The target is glutathione peroxidase.

Target sequence: MRKFGLVLLLCVAAGMSWAATKSIYDFTMRSIDGEQVSLGKFKGKVVLVVNVASKCGFTPQYSGLESLYEKYKDKGFVIVGVPANNFMQQEPGTDAEIKKFCTNKYNVSFPMMSKVSVLGDDKTPLYQYLTSKDTDPEFAGDIKWNFTKFLFDRNGKPVARFEPEVKPDSPEVEQAVQSALGQ

Starting minibinder sequence: PSGVSDDVVERAEALFAEIDAVHREMKRELRATDGKSISRDVVRQTIQLFRRHLALYAEFRRQNADGDDEELAEEFAYHAGLLGYMFALIAAQ

Structure prediction before any mutation:
Amino acid sequence: MRKFGLVLLLCVAAGMSWAATKSIYDFTMRSIDGEQVSLGKFKGKVVLVVNVASKCGFTPQYSGLESLYEKYKDKGFVIVGVPANNFMQQEPGTDAEIKKFCTNKYNVSFPMMSKVSVLGDDKTPLYQYLTSKDTDPEFAGDIKWNFTKFLFDRNGKPVARFEPEVKPDSPEVEQAVQSALGQ
Amino acid sequence: PSGVSDDVVERAEALFAEIDAVHREMKRELRATDGKSISRDVVRQTIQLFRRHLALYAEFRRQNADGDDEELAEEFAYHAGLLGYMFALIAAQ
């Protein structure tokens, strides 16, 4: 009687935990330094999630991303940079090489994650969530290139998606960030 | 003075404008067809712009051997990135 009831409760609890993924805050990622980082640490902040690469024609967007971060970080804004090698092998380096590159060339100071897949059968759980109509119906769809941007309000609700050619320091992106900040 | 001729600068600016225009047309066609179609004419133009970009970039690199024109180099890089993205959109068809 007791042993059967306990097994049933554990199965239900495990199923409920998996089914309860409701926002970006339920994800944990590895940082570029190898540490586990819960995205729940960003609760109450406006978050911009961007897949990045070091050998892309759009790689100079790191400058605009850093400028945007410096301007709004003290108002509750954070950027999460996600290195990915999915597009023309434009991010072939190790996490250490990627960190050195973006820090030295572009002075990147926002959080960077360990390199992951953002497309295909091995895409990371965060990007499964971002690109699925079931979990992100307004902004779903496969990542098609480097520097695709997803914006989340202070409650972790997706509020914008910007395609790769949209510069991070453009009026379009800045106005969306200001609006999400309540400015 | 920069080693990059006025002719290369002028041709680069014109080429960048053409790439931007074809990209805008590609977005317009994708929006009009719910992401399902890009015309053969836009695909053909994208291929021709890529070839012209490669050739002109090679000419620019020969004239900018010292690397002094960083602004134009960044514009070439941006448009290489934009052409790469445009091909990814074509391939997704």

All structures and changes in binding described here are computed predictions, unconfirmed by measurement.

What happens when the first trial changes histidine 23 to arginine in the binder's first helix?

Result: Predicted binding is weaker. His23 rests against the target's Glu165, and arginine keeps that contact while adding a salt bridge. An added charge pair looks favorable, so the contacts do not explain the loss. The starting design remains the reference, the best design so far, on which each new replacement is made and judged.

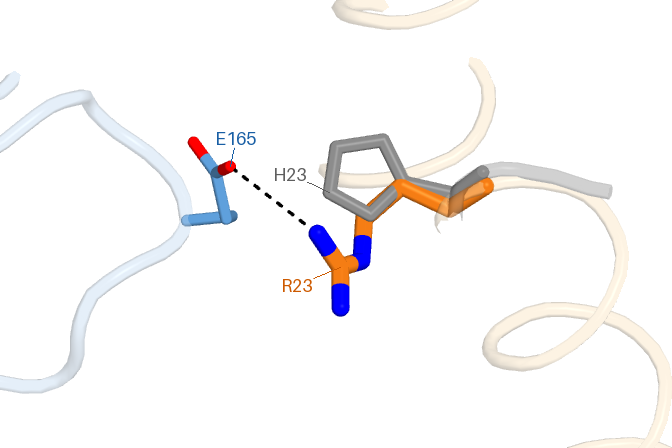
Histidine 23 to arginine beside target Glu165, with the old side chain in gray, the new one in orange and the target in blue. Dashes in these pictures mark polar contacts in a single prediction; only those that persist from model to model count as bonds in the text.

How does the binder respond to changing glycine 81 to asparagine, in its third helix?

Result: It is a poorer predicted binder. Gly81 only grazes the target's Gly57, Phe58 and Trp145. Asparagine settles against Gly57 and hydrogen bonds to Trp145, but binder Tyr78 loses its packing with target Lys167, as does binder Leu82 with target Phe58. These losses may outweigh the local gain.

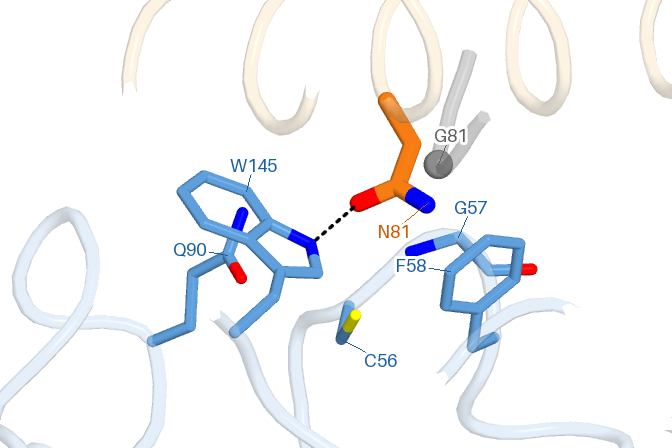
Glycine 81 to asparagine, with target Cys56, Gly57, Phe58, Gln90 and Trp145.

What about a nonpolar replacement at the same place, glycine 81 to valine?

Result: Predicted binding is much weaker. No reliable bound arrangement emerges, so there are no new contacts to read. Valine branches close to the backbone and cannot hydrogen bond through its side chain, which may suit the space by target Gly57 and Trp145 poorly.

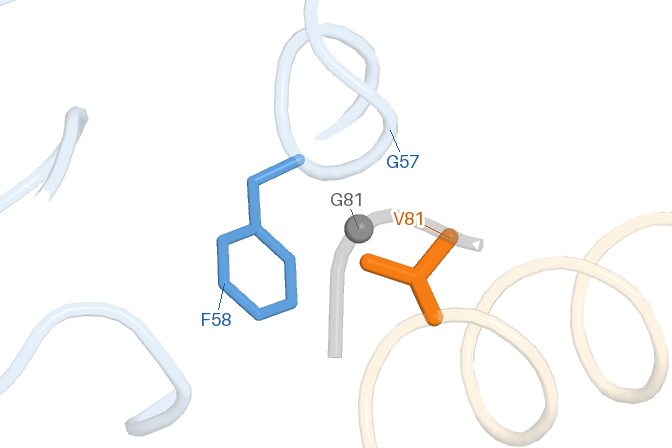
Glycine 81 to valine, near target Gly57 and Phe58.

Farther along the third helix, what comes of changing leucine 89 to tyrosine?

Result: This is a far poorer predicted binder. Leu89 just brushes the target's Lys144, and the tyrosine variant cannot be placed on the target with confidence. A large ring may be hard to accommodate here, although so faint an original contact offers little to go on.

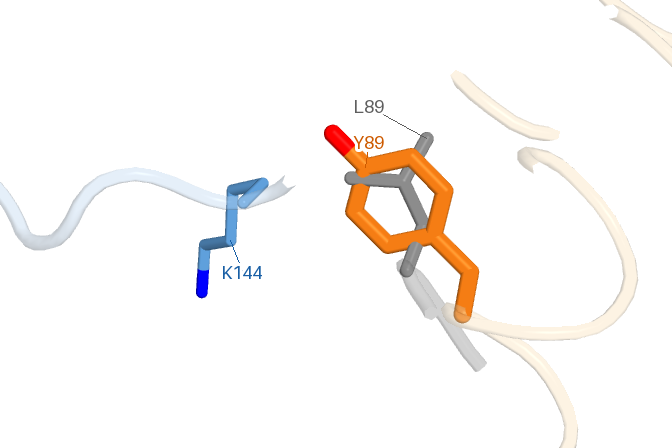
Leucine 89 to tyrosine, beside target Lys144.

Does changing tyrosine 85 to methionine, also in the third helix, make a difference?

Result: Predicted binding is about the same. Tyr85 lies against the target's Trp145 and Pro164, and methionine covers both while also reaching Glu165. A flexible hydrophobic chain can apparently stand in for the ring. The reference keeps tyrosine.

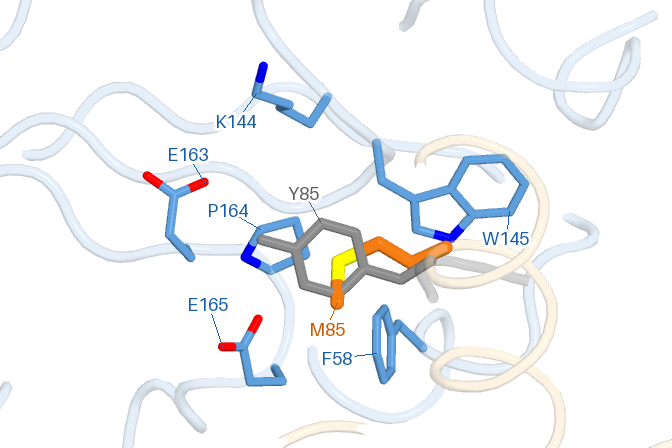
Tyrosine 85 to methionine, with target residues including Trp145, Pro164 and Glu165.

How does the design fare on changing leucine 89 to phenylalanine?

Result: Predicted binding weakens. Phenylalanine packs against the target's Lys144, which leucine hardly reaches, so the contacts alone do not account for the decline. Both rings tried here do worse than leucine, suggesting that this position is ill suited to aromatic bulk.

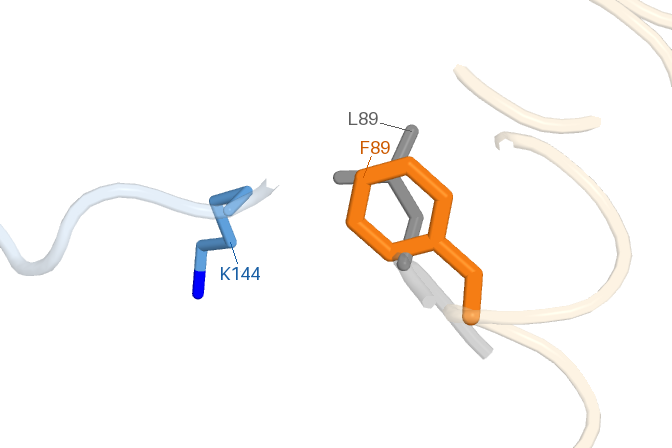
Leucine 89 to phenylalanine, next to target Lys144.

Near the end of the binder's third helix, what is the effect of changing alanine 92 to glycine?

Result: Predicted binding is essentially unchanged. Alanine makes only glancing contact with the target's Lys144, and glycine has no consistent contact with the target. The methyl group seems to contribute little to the interface, and the reference stays as it is.

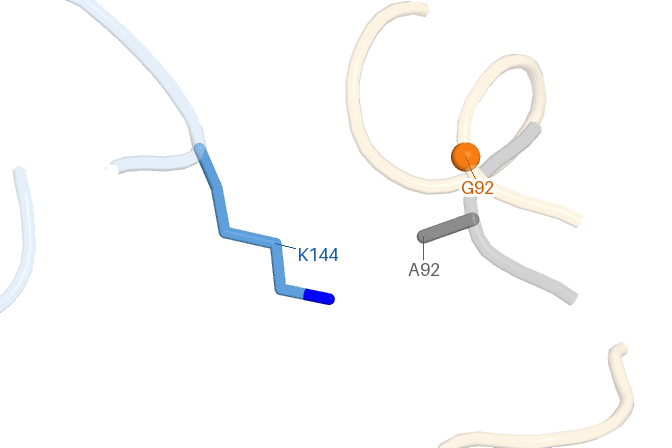
Alanine 92 to glycine, near target Lys144.

Back in the first helix, what follows from changing histidine 23 to phenylalanine?

Result: Predicted binding is stronger. Both rings lie against the target's Glu165, so the gain comes with no new partner for this residue. One possible reading is that a nonpolar ring sits better against the carbon portion of the glutamate than polar histidine or charged arginine does. The design with Phe23 becomes the reference.

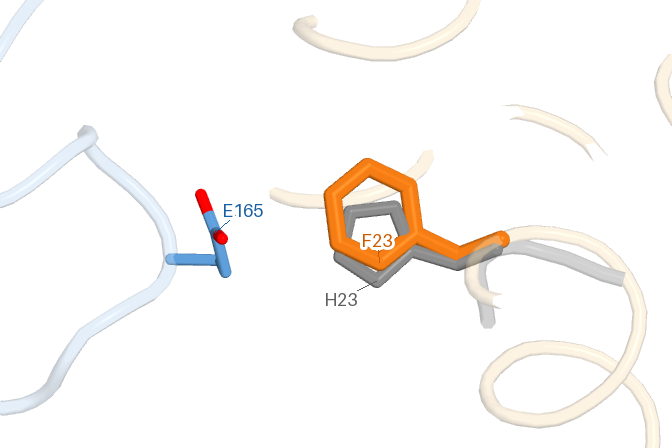
Histidine 23 to phenylalanine, beside target Glu165.

What if the next trial changes alanine 77 to asparagine, in the third helix?

Result: The variant is a much poorer predicted binder. Ala77 skims the target's Gly57, Phe58 and Pro60, while asparagine skims only Gly57 and Pro60. That small difference does not explain so large a drop. Limited room, or asparagine's lower tendency to form a helix, may play a part.

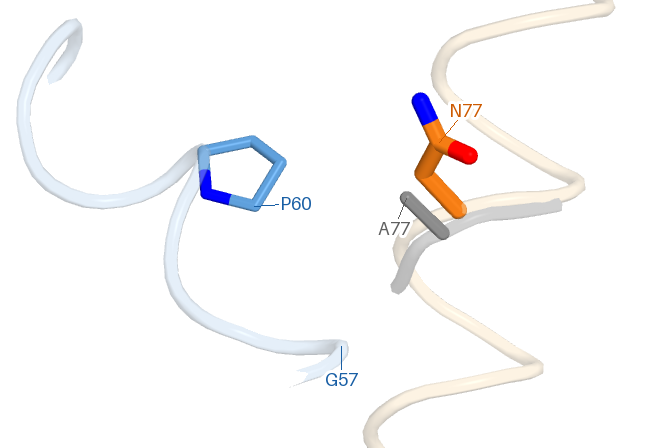
Alanine 77 to asparagine, with target Gly57 and Pro60.

What does changing the binder's glycine 81 to aspartate do?

Result: Predicted binding is much stronger. Where glycine scarcely meets the target, aspartate nestles against Cys56, Gly57 and Phe58, and hydrogen bonds to the backbone of Gly57 and to Gln90 and Trp145. A carboxylate is a good hydrogen bond acceptor, and these target groups can all act as donors, which probably underlies the gain. Asparagine, tried on the earlier reference, is similar in size but trades an accepting oxygen for a donor group, and it does not form the full network.

Elsewhere, binder Ala88 gains contact with target Lys144. Binder Glu75 loses a salt bridge to target Lys167, and binder Tyr78 loses both its packing with that lysine and a hydrogen bond to the backbone of target Glu165. The new interactions appear to more than repay these losses, and the reference now carries Phe23 and Asp81.

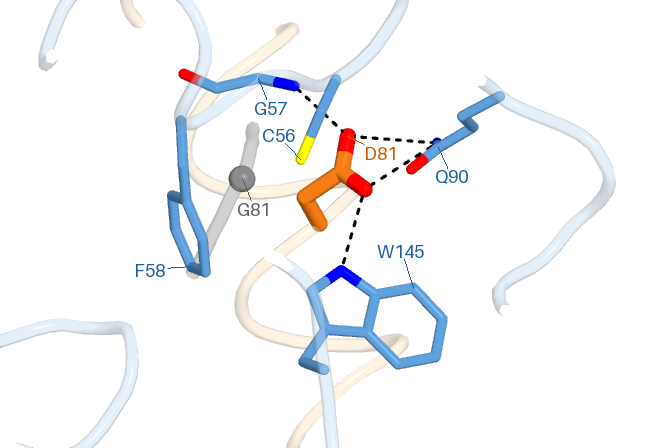
Glycine 81 to aspartate, among target Cys56, Gly57, Phe58, Gln90 and Trp145.

On this reference, how does changing tyrosine 85 to leucine turn out?

Result: The two designs are comparable predicted binders. Tyr85 now contacts the target's Lys144 as well as Trp145 and Pro164, and leucine keeps the same partners. Binder Leu89 also comes to rest on Lys144, without evident benefit. As with methionine, an aromatic ring seems unnecessary, but the replacement is not carried forward.

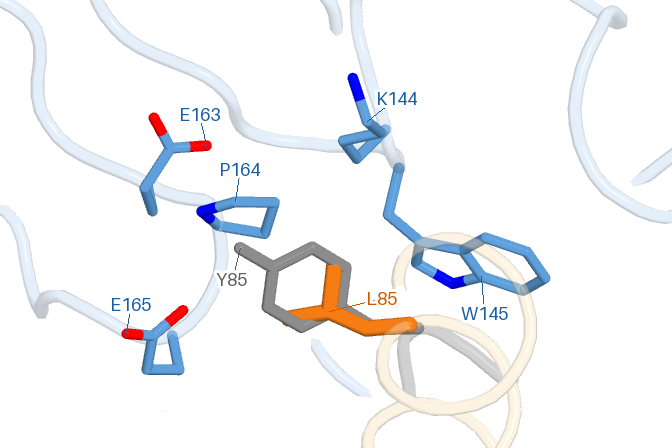
Tyrosine 85 to leucine, with target residues including Lys144, Trp145 and Pro164.

What happens when only the hydroxyl is removed, by changing tyrosine 85 to phenylalanine?

Result: Predicted binding hardly moves. Phenylalanine preserves the contacts with target Lys144, Trp145 and Pro164 and extends to Glu163. This suggests that the position works through its hydrophobic surface and gets little from the hydroxyl. Tyr85 stays in the reference.

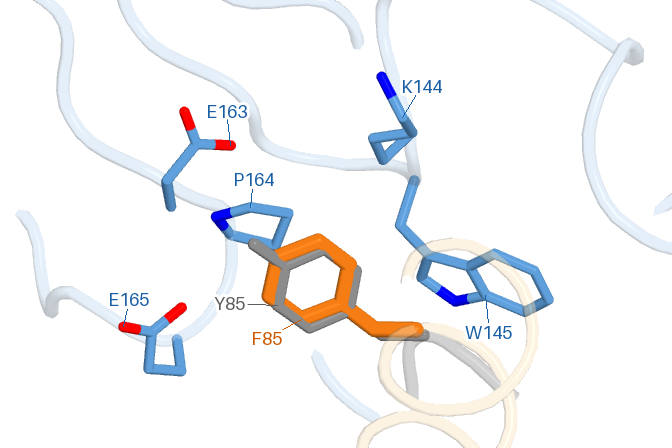
Tyrosine 85 to phenylalanine, with target Lys144, Trp145, Glu163, Pro164 and Glu165.

How does the third helix take a change from tyrosine 78 to arginine?

Result: Predicted binding stays about level. Tyr78 leans on the target's Phe58, and so does arginine, with no added salt bridge. Arginine's long chain and flat charged end can both lie against an aromatic ring, which may let it do the same job. The reference is unchanged.

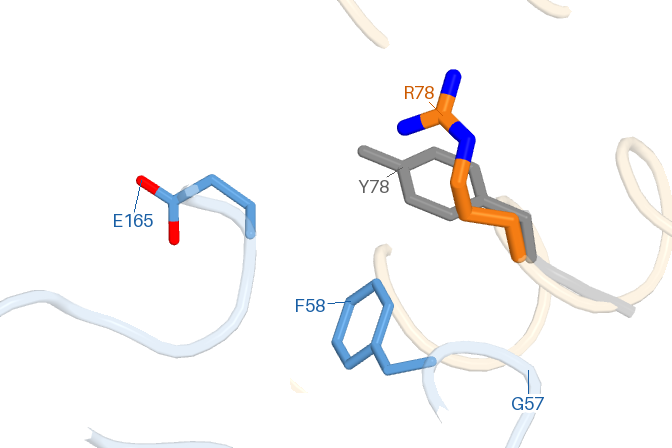
Tyrosine 78 to arginine, near target Gly57, Phe58 and Glu165.

What is the effect of changing the binder's aspartate 81 to glutamine?

Result: Predicted binding is far weaker. Glutamine still sits against the target's Cys56, Gly57 and Phe58 and still hydrogen bonds to Gln90 and Trp145. However, the bond to the Gly57 backbone disappears, and binder Ala88 loses contact with target Lys144. The site seems to favor aspartate's short reach and negative charge together, although this trial alters both and cannot separate them.

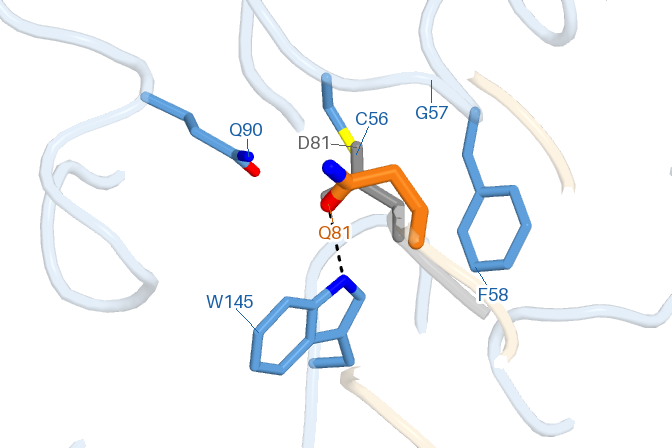
Aspartate 81 to glutamine, among target Cys56, Gly57, Phe58, Gln90 and Trp145.

What about a small polar replacement on the binder, tyrosine 85 to asparagine?

Result: This makes a much poorer predicted binder. Tyrosine covers the target's Lys144, Trp145 and Pro164, whereas the asparagine variant yields no trustworthy model of the complex. Since methionine, leucine and phenylalanine are all tolerated, asparagine is probably too short and polar to cover this largely nonpolar patch.

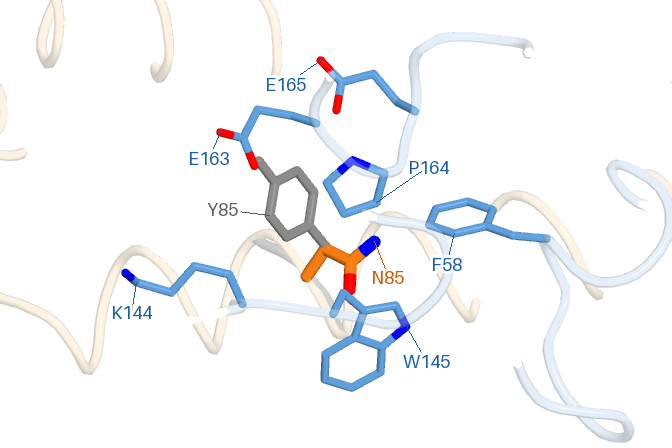
Tyrosine 85 to asparagine, overlaid on the reference's pose near target Lys144, Trp145 and Pro164.

And what does a negative charge do there, on changing tyrosine 85 to aspartate?

Result: Predicted binding is again much weaker. The variant's position on the target is uncertain, so its contacts cannot be compared with tyrosine's. Although target Lys144 offers a positive charge nearby, stripping water from a carboxylate beside Trp145 and Pro164 is likely to be costly. The side chain favored at position 81 is thus disfavored just one helical turn away.

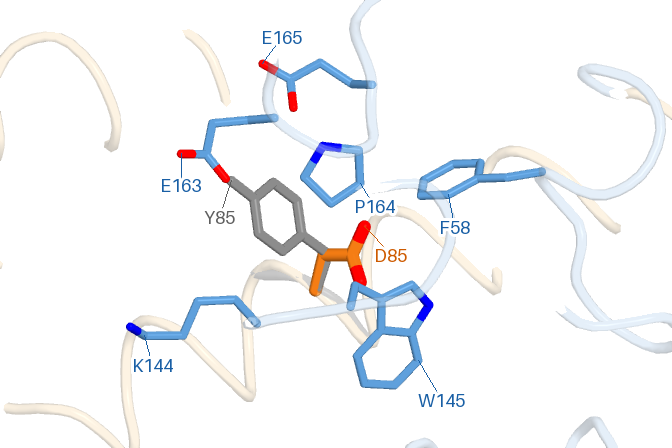
Tyrosine 85 to aspartate, overlaid on the reference's pose near target Lys144, Trp145 and Pro164.

In the first helix, what comes of changing phenylalanine 23 to leucine?

Result: The variant is about as good a predicted binder as the reference. Leucine maintains the packing with target Glu165, and binder Leu89 picks up contact with target Lys144. This fits the idea that nonpolar character matters more at position 23 than a ring does. Phe23 is retained.

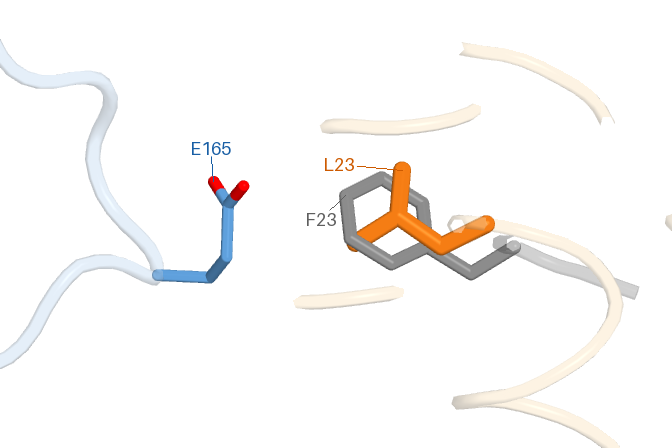
Phenylalanine 23 to leucine, beside target Glu165.

How does the design respond to changing alanine 88 to leucine, in the third helix?

Result: Predicted binding is far weaker. Alanine fits against the target's Lys144 and Trp145. Leucine keeps both and reaches target Phe87, while binder Leu89 gains contact with Lys144. These added contacts do not explain the loss, though the extra bulk might disturb how the helix seats on the target. The reference keeps alanine.

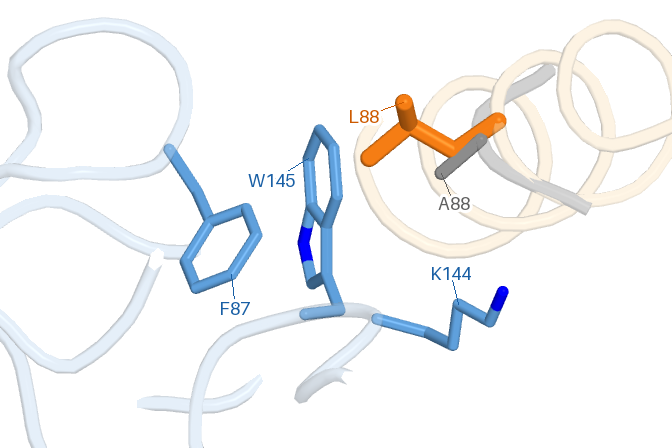
Alanine 88 to leucine, with target Phe87, Lys144 and Trp145.

The best design overall carries two replacements, histidine 23 to phenylalanine and glycine 81 to aspartate. It is a far better predicted binder than the starting design, and its interface is modelled with confidence.

Final sequence: PSGVSDDVVERAEALFAEIDAVFREMKRELRATDGKSISRDVVRQTIQLFRRHLALYAEFRRQNADGDDEELAEEFAYHADLLGYMFALIAAQ

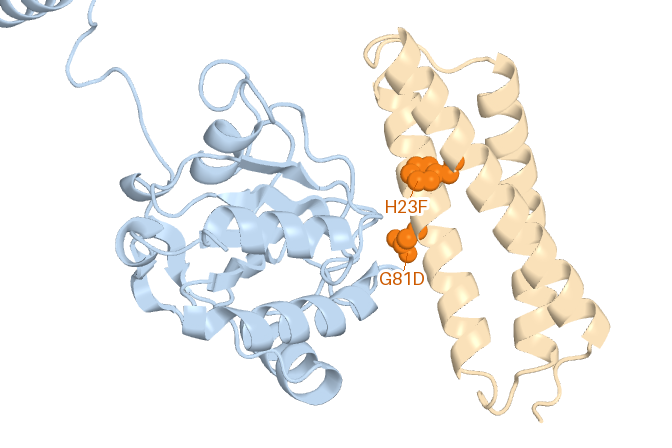
The whole final complex, with the target in pale blue, the binder in pale orange and the replaced side chains, Phe23 and Asp81, as orange spheres.

Against this target, the predictions favor a binder that lays a helix across a site made mostly of loops, with aspartate at position 81. That short, charged side chain meets the target's Cys56, Gly57 and Phe58 and hydrogen bonds to the Gly57 backbone, Gln90 and Trp145. Beside it, they favor a sizeable hydrophobic residue at binder position 85 to cover target Lys144, Trp145 and Pro164. Tyrosine, phenylalanine and leucine serve about equally, as does methionine in the starting design. At binder position 23, they favor nonpolar phenylalanine or leucine against target Glu165.

The modelled interface also includes binder Tyr78 and Leu82 against target Phe58, and a salt bridge from binder Lys27 to target Glu165. Arginine is tolerated at 78, while replacements at 27 and 82 are untested. Alanine is preferred to the larger residues tried at binder positions 77 and 88.

The predictions argue against valine, asparagine or glutamine at binder position 81, small polar or acidic residues at 85, aromatic rings at 89 and arginine at 23. They also caution against adding contacts for their own sake, since several replacements touch more of the target and still give weaker predicted binding.